A tryptophan set among aliphatic side chains on a β-strand was the landmark of this site on a bacterial ChsH2 C-terminal OB-fold domain-containing protein. Nearby ran the target's extended N-terminal segment and a loop bearing an arginine and a tyrosine. All structures and binding outcomes here were computed, and none was measured.

Target sequence: MPPEVLSAPLIVEFPFTRSTGPVLGAFLTGLRERVVLGARGSDGRVLCPPAEYDPVTAEELTELVPLGRLGTVTTWAWNERPRPYQPLDTPFAWVLVRLDGADTALLHALDAPRHAVHTGLRVAIRWAEERSGAITDIACFEPAPDTAEGPAV

Starting design, an 88-residue minibinder: GALIVTVTVRDGDVDVTVSDDDDDDDDDFTVRVTVTRTEDGALFIIIEIEDADGDEYELVIFIAPDGTVSIQVYASDGSLLLVEQLRQ

The predicted pose of the binder on its target:
Amino acid sequence: MPPEVLSAPLIVEFPFTRSTGPVLGAFLTGLRERVVLGARGSDGRVLCPPAEYDPVTAEELTELVPLGRLGTVTTWAWNERPRPYQPLDTPFAWVLVRLDGADTALLHALDAPRHAVHTGLRVAIRWAEERSGAITDIACFEPAPDTAEGPAV
Amino acid sequence: GALIVTVTVRDGDVDVTVSDDDDDDDDDFTVRVTVTRTEDGALFIIIEIEDADGDEYELVIFIAPDGTVSIQVYASDGSLLLVEQLRQ
């Protein structure tokens, strides 16, 4: 089987300290309040996690869209030996989750047994009890129950 | 300043280089790379970086079969330094 290659080197640049613009800052502040925000681009797509700038026009994104806590696993990888600062301390799946209403996927941990994990799995956010405006305000994802959307009483 | 991490993937081999952006080569980095290919053909890369001062960073990179790249970067204090998604 032919091996896969990247078409060009992947270059990742990040500051030594936290560097958040107003859009990512709003996204993270929203997580503290259990609100997940996406950003709508000029092509109508909703980015979550949001970008500071529209990938089409390079203009600052300004339309923030609240999303729910439910989503769908699009890709996953099993992590048999979690390291200390990772989201979970028992074996888990790294997942890409497309939240309902989003057109991109959010990377996080899924707390589920290996045999339950597959592309298409419906999942829900498990919020951290203590939240500070960080991605760790999402503790992890978990499989959504059959009746995940409960009505108000 | 900023860290610059370059990832090259060729024939299943992953090569990673780390530098900072101010052309000063005083600082050396210790880099550990863990690569996992998922059953559905995605590439999952964990890059652990320690600078000369002992500060640590973890990059989690997920390259989906459709070419979508998802990146999260953590500092040793648990803060999130970067969240990015792009298409290769």

The binder's first strand paired with the target's backbone between Leu6 and Phe14, while the face of its sheet covered target Leu10, Val12, Phe14, Trp94 and Leu107. Mutations always refer to the binder, and each trial was compared with the baseline, the best design up to that point.

## Trial 1: Phe44Trp

Phe44Trp left predicted affinity essentially unchanged, and the baseline stood. The phenylalanine, on the fourth strand, had rested against target Ala77 and Trp94. The larger indole kept both, reached target Thr75, Trp76, Val95, Leu96 and Leu107, and hydrogen-bonded to Thr75 and the Trp76 backbone. The patch evidently had room for a bigger aromatic ring, but the extra contact brought no clear benefit.

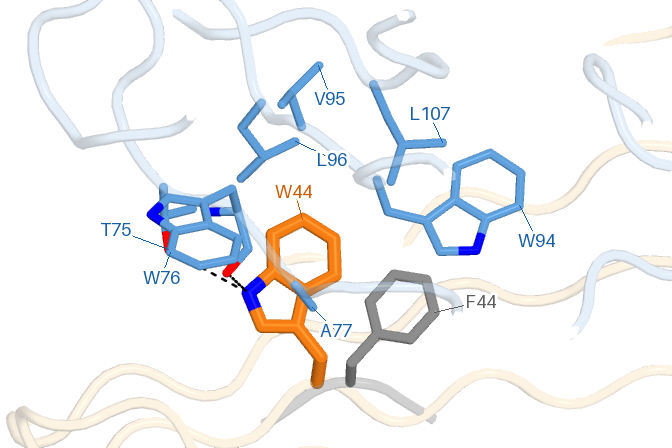
Phe44Trp beside target Thr75, Trp94 and Leu107, with the old side chain in gray, the new one in orange and target residues in blue. Throughout, dashed lines are the polar contacts of just the one model drawn; the text goes by what most predictions agree on, which may be fewer bonds.

## Trial 2: Ser70Tyr

Ser70Tyr was predicted to be harmless but no improvement, and it was not kept. Neither the serine nor the much larger tyrosine made a stable contact with the target from this spot on the sixth strand, which probably explains the indifference.

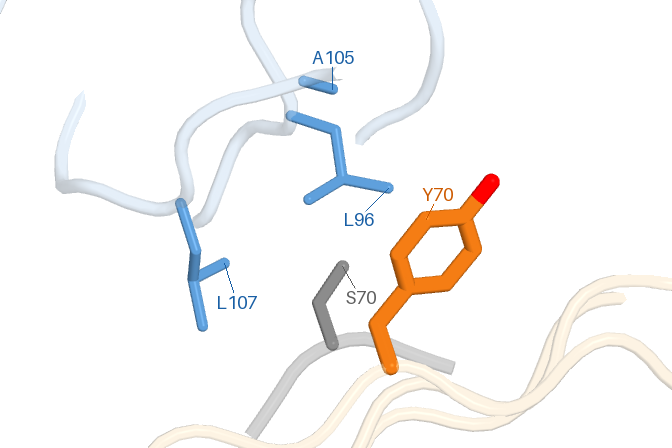
Ser70Tyr with target Leu96, Ala105 and Leu107.

## Trial 3: Asp11Leu

Asp11Leu scored level with the baseline and was set aside. In the loop after the first strand, the aspartate had only grazed target Glu4 and Val5, and the leucine merely brushed that valine. Removing an acid near a glutamate might have helped, but the contact was probably too marginal to matter.

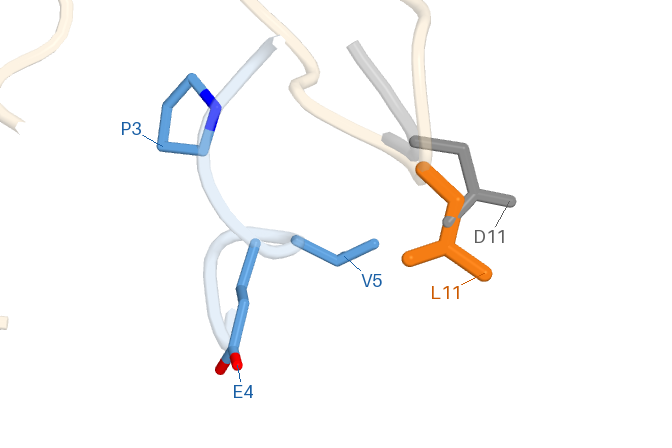
Asp11Leu with target Pro3, Glu4 and Val5.

## Trial 4: Asp20Gly

The calculation neither favored nor disfavored Asp20Gly, so the aspartate stayed. It had leaned on target Phe16 from the second strand, and glycine gave up most of that contact. A carboxylate is a poor partner for a phenyl face, so there may have been little to lose.

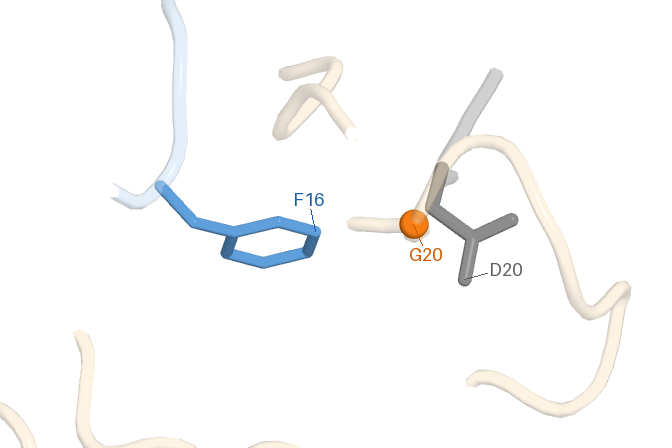
Asp20Gly with target Phe16.

## Trial 5: Arg32Gln, Arg37Lys and Ala64Gly

Together, Arg32Gln, Arg37Lys and Ala64Gly made no appreciable difference to predicted affinity, and none was retained. On the third strand, glutamine replaced a like-charge encounter with target Arg83 by a hydrogen bond, while lysine lost the salt bridge that binder Arg37 had made with target Glu4. Position 64 had no steady contact either way. A gain and a loss may have cancelled, or both may have been minor.

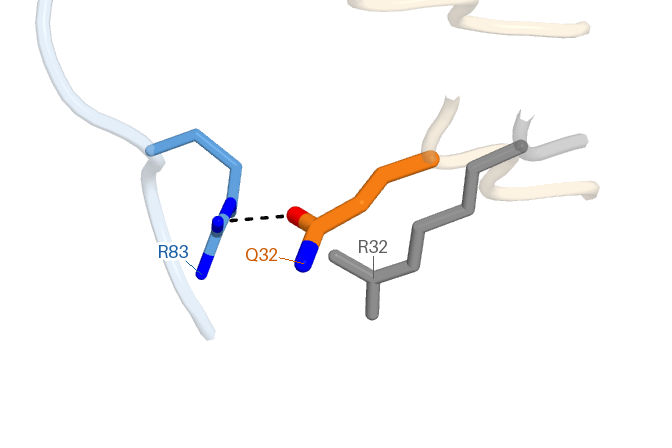
Arg32Gln with target Arg83.

## Trial 6: Arg37Tyr

Arg37Tyr was also predicted to be neutral, leaving the starting design as the baseline. The salt bridge to target Glu4 gave way to packing against target Pro2, a natural partner for an aromatic ring. With both lysine and tyrosine tolerated here, that bridge appeared dispensable.

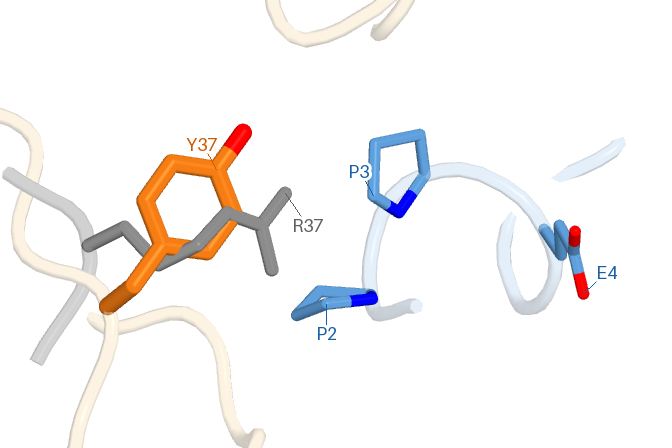
Arg37Tyr with target Pro2, Pro3 and Glu4.

## Trial 7: Ile4Thr, Thr34Glu and Gln72Leu

The combination of Ile4Thr, Thr34Glu and Gln72Leu was predicted to strengthen binding and became the baseline. On the first strand, threonine lay against target Glu13 as isoleucine had, offering the acid a more polar neighbor. Position 34, previously without a steady partner, formed a salt bridge from the third strand to target Arg83. On the sixth strand, leucine preserved the contact with target Leu107 and made it fully hydrophobic.

The pose also shifted: binder Leu80 met target Leu28, while binder Ala2, Val9 and Asp20 lost their packing. Each mutation made chemical sense, but none could be credited alone.

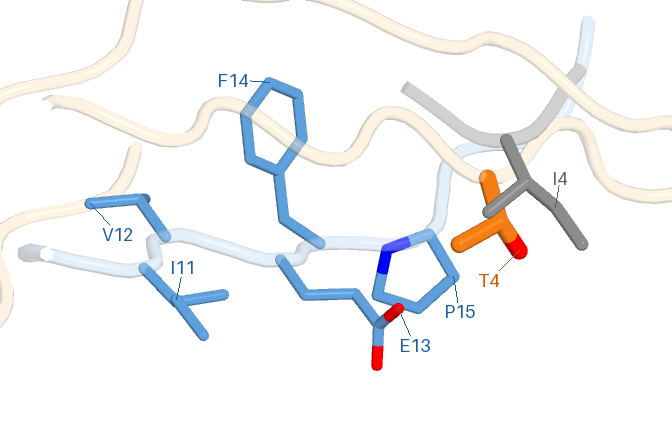
Ile4Thr with the target strand from Ile11 to Pro15, including Glu13.

## Trial 8: Val7Trp, Thr8Trp and Val73His

Predicted affinity decreased with Val7Trp, Thr8Trp and Val73His, and all were discarded. In the baseline's shifted pose, binder Val7 had made a backbone hydrogen bond to target Val12; tryptophan lost it and only skimmed target Leu6 and Ser7. At position 8, a light touch on target Pro9, Leu10 and Ile11 disappeared. Histidine, on the sixth strand, still lay against target Phe16.

The binder moved again, separating its Leu80 from target Leu28. Adjacent indoles may have been too bulky for the strand pairing, although the more polar histidine could have contributed.

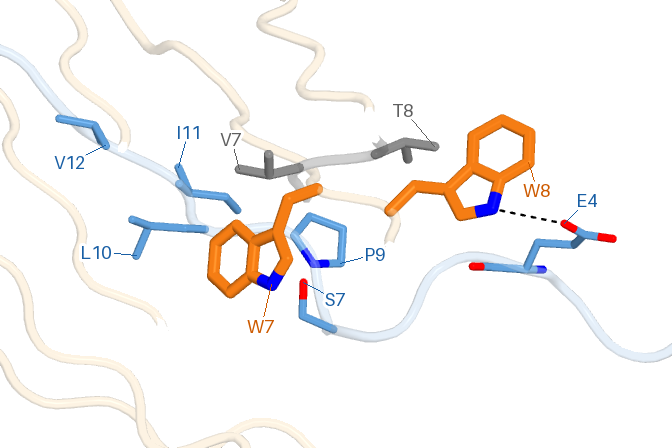
Val7Trp and Thr8Trp with target Ser7, Pro9, Leu10, Ile11 and Val12.

## Trial 9: Glu39Phe and Tyr74Ala

Glu39Phe with Tyr74Ala scored below the baseline and was dropped. Loop position 39 had no lasting contact before or after. On the sixth strand, the tyrosine had lightly touched target Tyr85, Gln86, Pro87 and Trp94, whereas alanine only just reached Tyr85. The pose changed, adding packing on target Leu10 and Val12 but losing it on Leu28. The ring may have helped seat the binder, though such faint contacts did not fully explain the result.

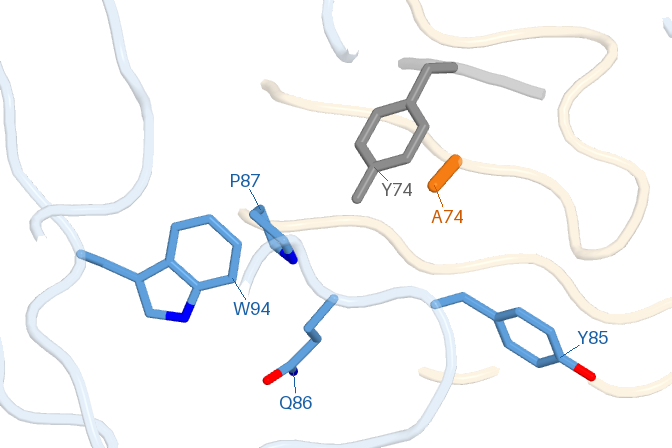
Tyr74Ala with target Tyr85, Gln86, Pro87 and Trp94.

## Trial 10: Leu72Pro, Gly78Val and Leu81Ile

Leu72Pro, Gly78Val and Leu81Ile were strongly disfavored by the calculation and rejected. The variant could not be placed reliably on the target, so its contacts were unknown. Previously, binder Leu72 had packed on target Leu107, the loop glycine had skirted target Ala134 to Thr136, and binder Leu81, on the seventh strand, had covered target Phe16 and Arg18. Proline lacks the amide hydrogen that a sheet uses, making it a plausible cause, but the mutations were not separated.

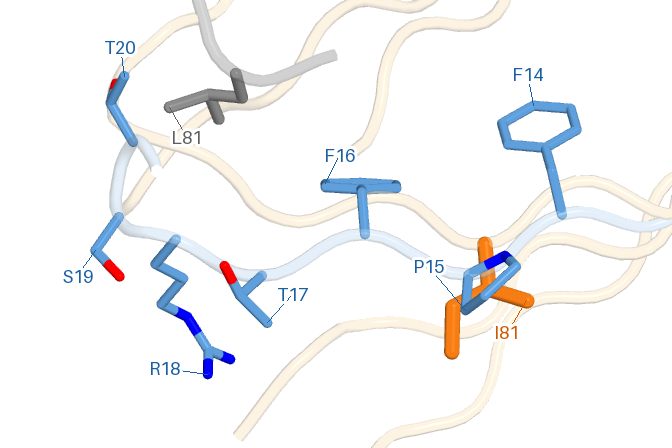
Leu81Ile, laid onto the earlier design's pose, with target Phe14, Phe16 and Arg18.

## Trial 11: Val7Ile

Val7Ile was predicted to be helpful and entered the baseline. Where valine had hydrogen-bonded to the backbone of target Val12, isoleucine made only glancing contact with target Leu10 and Val12, and binder Tyr57 came off target Phe16. These contacts did not account for the gain. Isoleucine keeps the β-branching that suits a strand and adds a little nonpolar surface, which may have fitted these aliphatic neighbors.

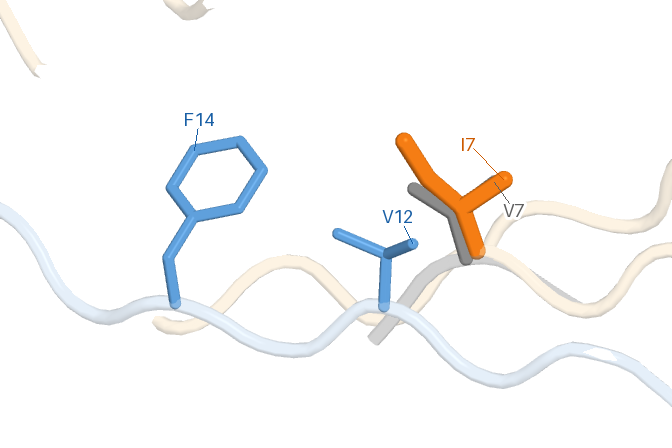
Val7Ile with target Val12 and Phe14.

## Trial 12: Gly78Arg and Val83Leu

With Gly78Arg and Val83Leu, predicted affinity increased, and both were carried forward. The glycine had hardly touched target Ala134 and Thr136; arginine lay along Thr136 and hydrogen-bonded to the backbone of target Tyr85. On the seventh strand, valine had packed only on target Pro49, while the longer leucine also reached target Phe27 and Leu106, apparently filling a hydrophobic recess. Elsewhere, binder Tyr57 regained target Phe16 and binder Val5 left target Phe14. Either mutation, or both, could have supplied the gain.

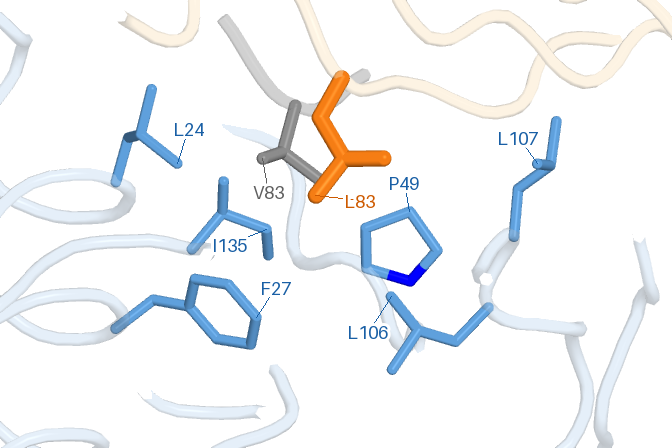
Val83Leu with target Phe27, Pro49 and Leu106.

## Trial 13: Ile46Val, Tyr57Asp and Leu83Pro

Ile46Val, Tyr57Asp and Leu83Pro were predicted to weaken binding severely, and the baseline held. Valine lost the fourth strand's slight contact with target Trp94 at position 46. On the fifth strand, aspartate let go of target Phe16 and put a charge against target Phe14, where an aromatic ring had been. Proline abandoned target Phe27, Pro49 and Leu106, scarcely reaching target Arg18, and may have distorted its strand. Stripping several hydrophobic contacts at once probably explained the size of the loss.

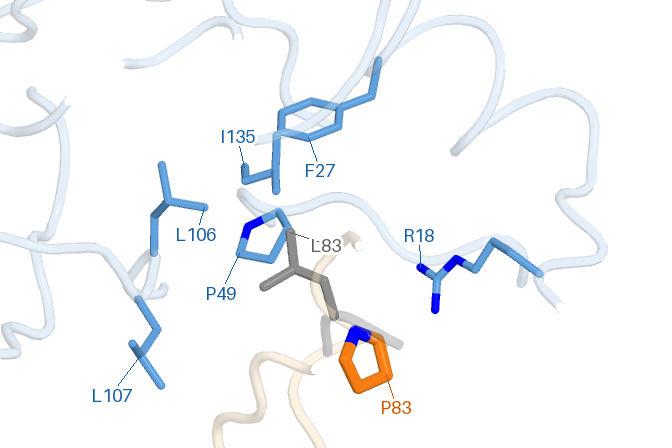
Leu83Pro with target Arg18, Phe27, Pro49 and Leu106.

## Trial 14: Ser76Ala and Ser79Asp

The loop mutations Ser76Ala and Ser79Asp were predicted to be harmful and were not adopted. Binder Ser76 had packed against target Tyr85, which alanine only brushed, while position 79 went from no steady contact to a faint one with target Ser132. Binder Leu3 and Tyr57 also lost target Phe16. The serines may have helped shape this loop, but the local changes were too small to give a firm explanation.

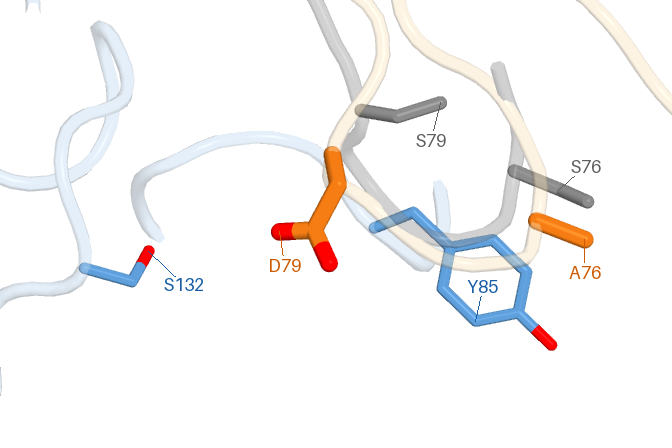
Ser76Ala and Ser79Asp with target Tyr85 and Ser132.

## Trial 15: Glu48Lys

Glu48Lys scored below the baseline and was rejected. From the fourth strand, the glutamate had formed a salt bridge with target Arg83. Lysine still packed there but set one positive charge beside another, and contacts with target Phe16 and Gln86 were lost elsewhere. As a lone mutation, it was the clearest evidence for charge complementarity at this loop.

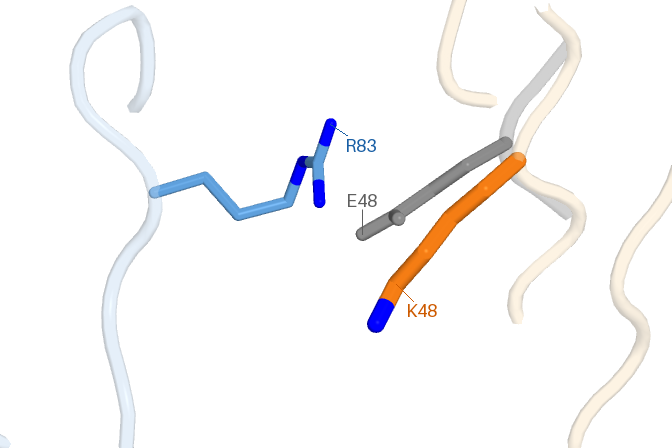
Glu48Lys with target Arg83.

## The final design

The best design came from trial 12 and carried Ile4Thr, Val7Ile, Thr34Glu, Gln72Leu, Gly78Arg and Val83Leu. It scored far above the start, with a confidently predicted interface.

Final sequence: GALTVTITVRDGDVDVTVSDDDDDDDDDFTVRVEVTRTEDGALFIIIEIEDADGDEYELVIFIAPDGTVSILVYASDRSLLLLEQLRQ

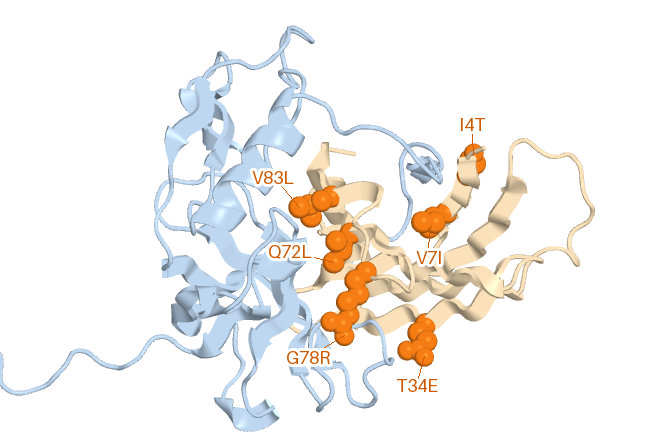
The whole final complex, with the target in pale blue, the binder in pale orange and side chains that differ from the start as orange spheres.

## What the target wanted

The predictions favored a binder whose first strand paired with the target's N-terminal segment through backbone hydrogen bonds at positions 3, 5, 7 and 9. Isoleucine was preferred at 7, and in the final model it packed on target Leu10.

Hydrophobic side chains carried most of the remaining interface. Binder Leu3, Tyr57, Leu59, Val73 and Leu81 surrounded target Phe14; binder Phe44, Val60, Phe62 and Leu72 covered target Trp94; and binder Leu83 reached target Phe27, Pro49 and Leu106. At the polar rim, the calculation favored an acid at 48 facing target Arg83, and the best design had tyrosine at 74, serine at 76 and arginine at 78 beside target Tyr85.

A positive charge at 48 was disfavored. So were variants with prolines in the binder's strands, paired tryptophans on its first strand, aspartate at 57 or alanine at 74 or 76, although these all came with other mutations. The changes tried at 11, 20, 37, 44 and 70 brought no predicted gain.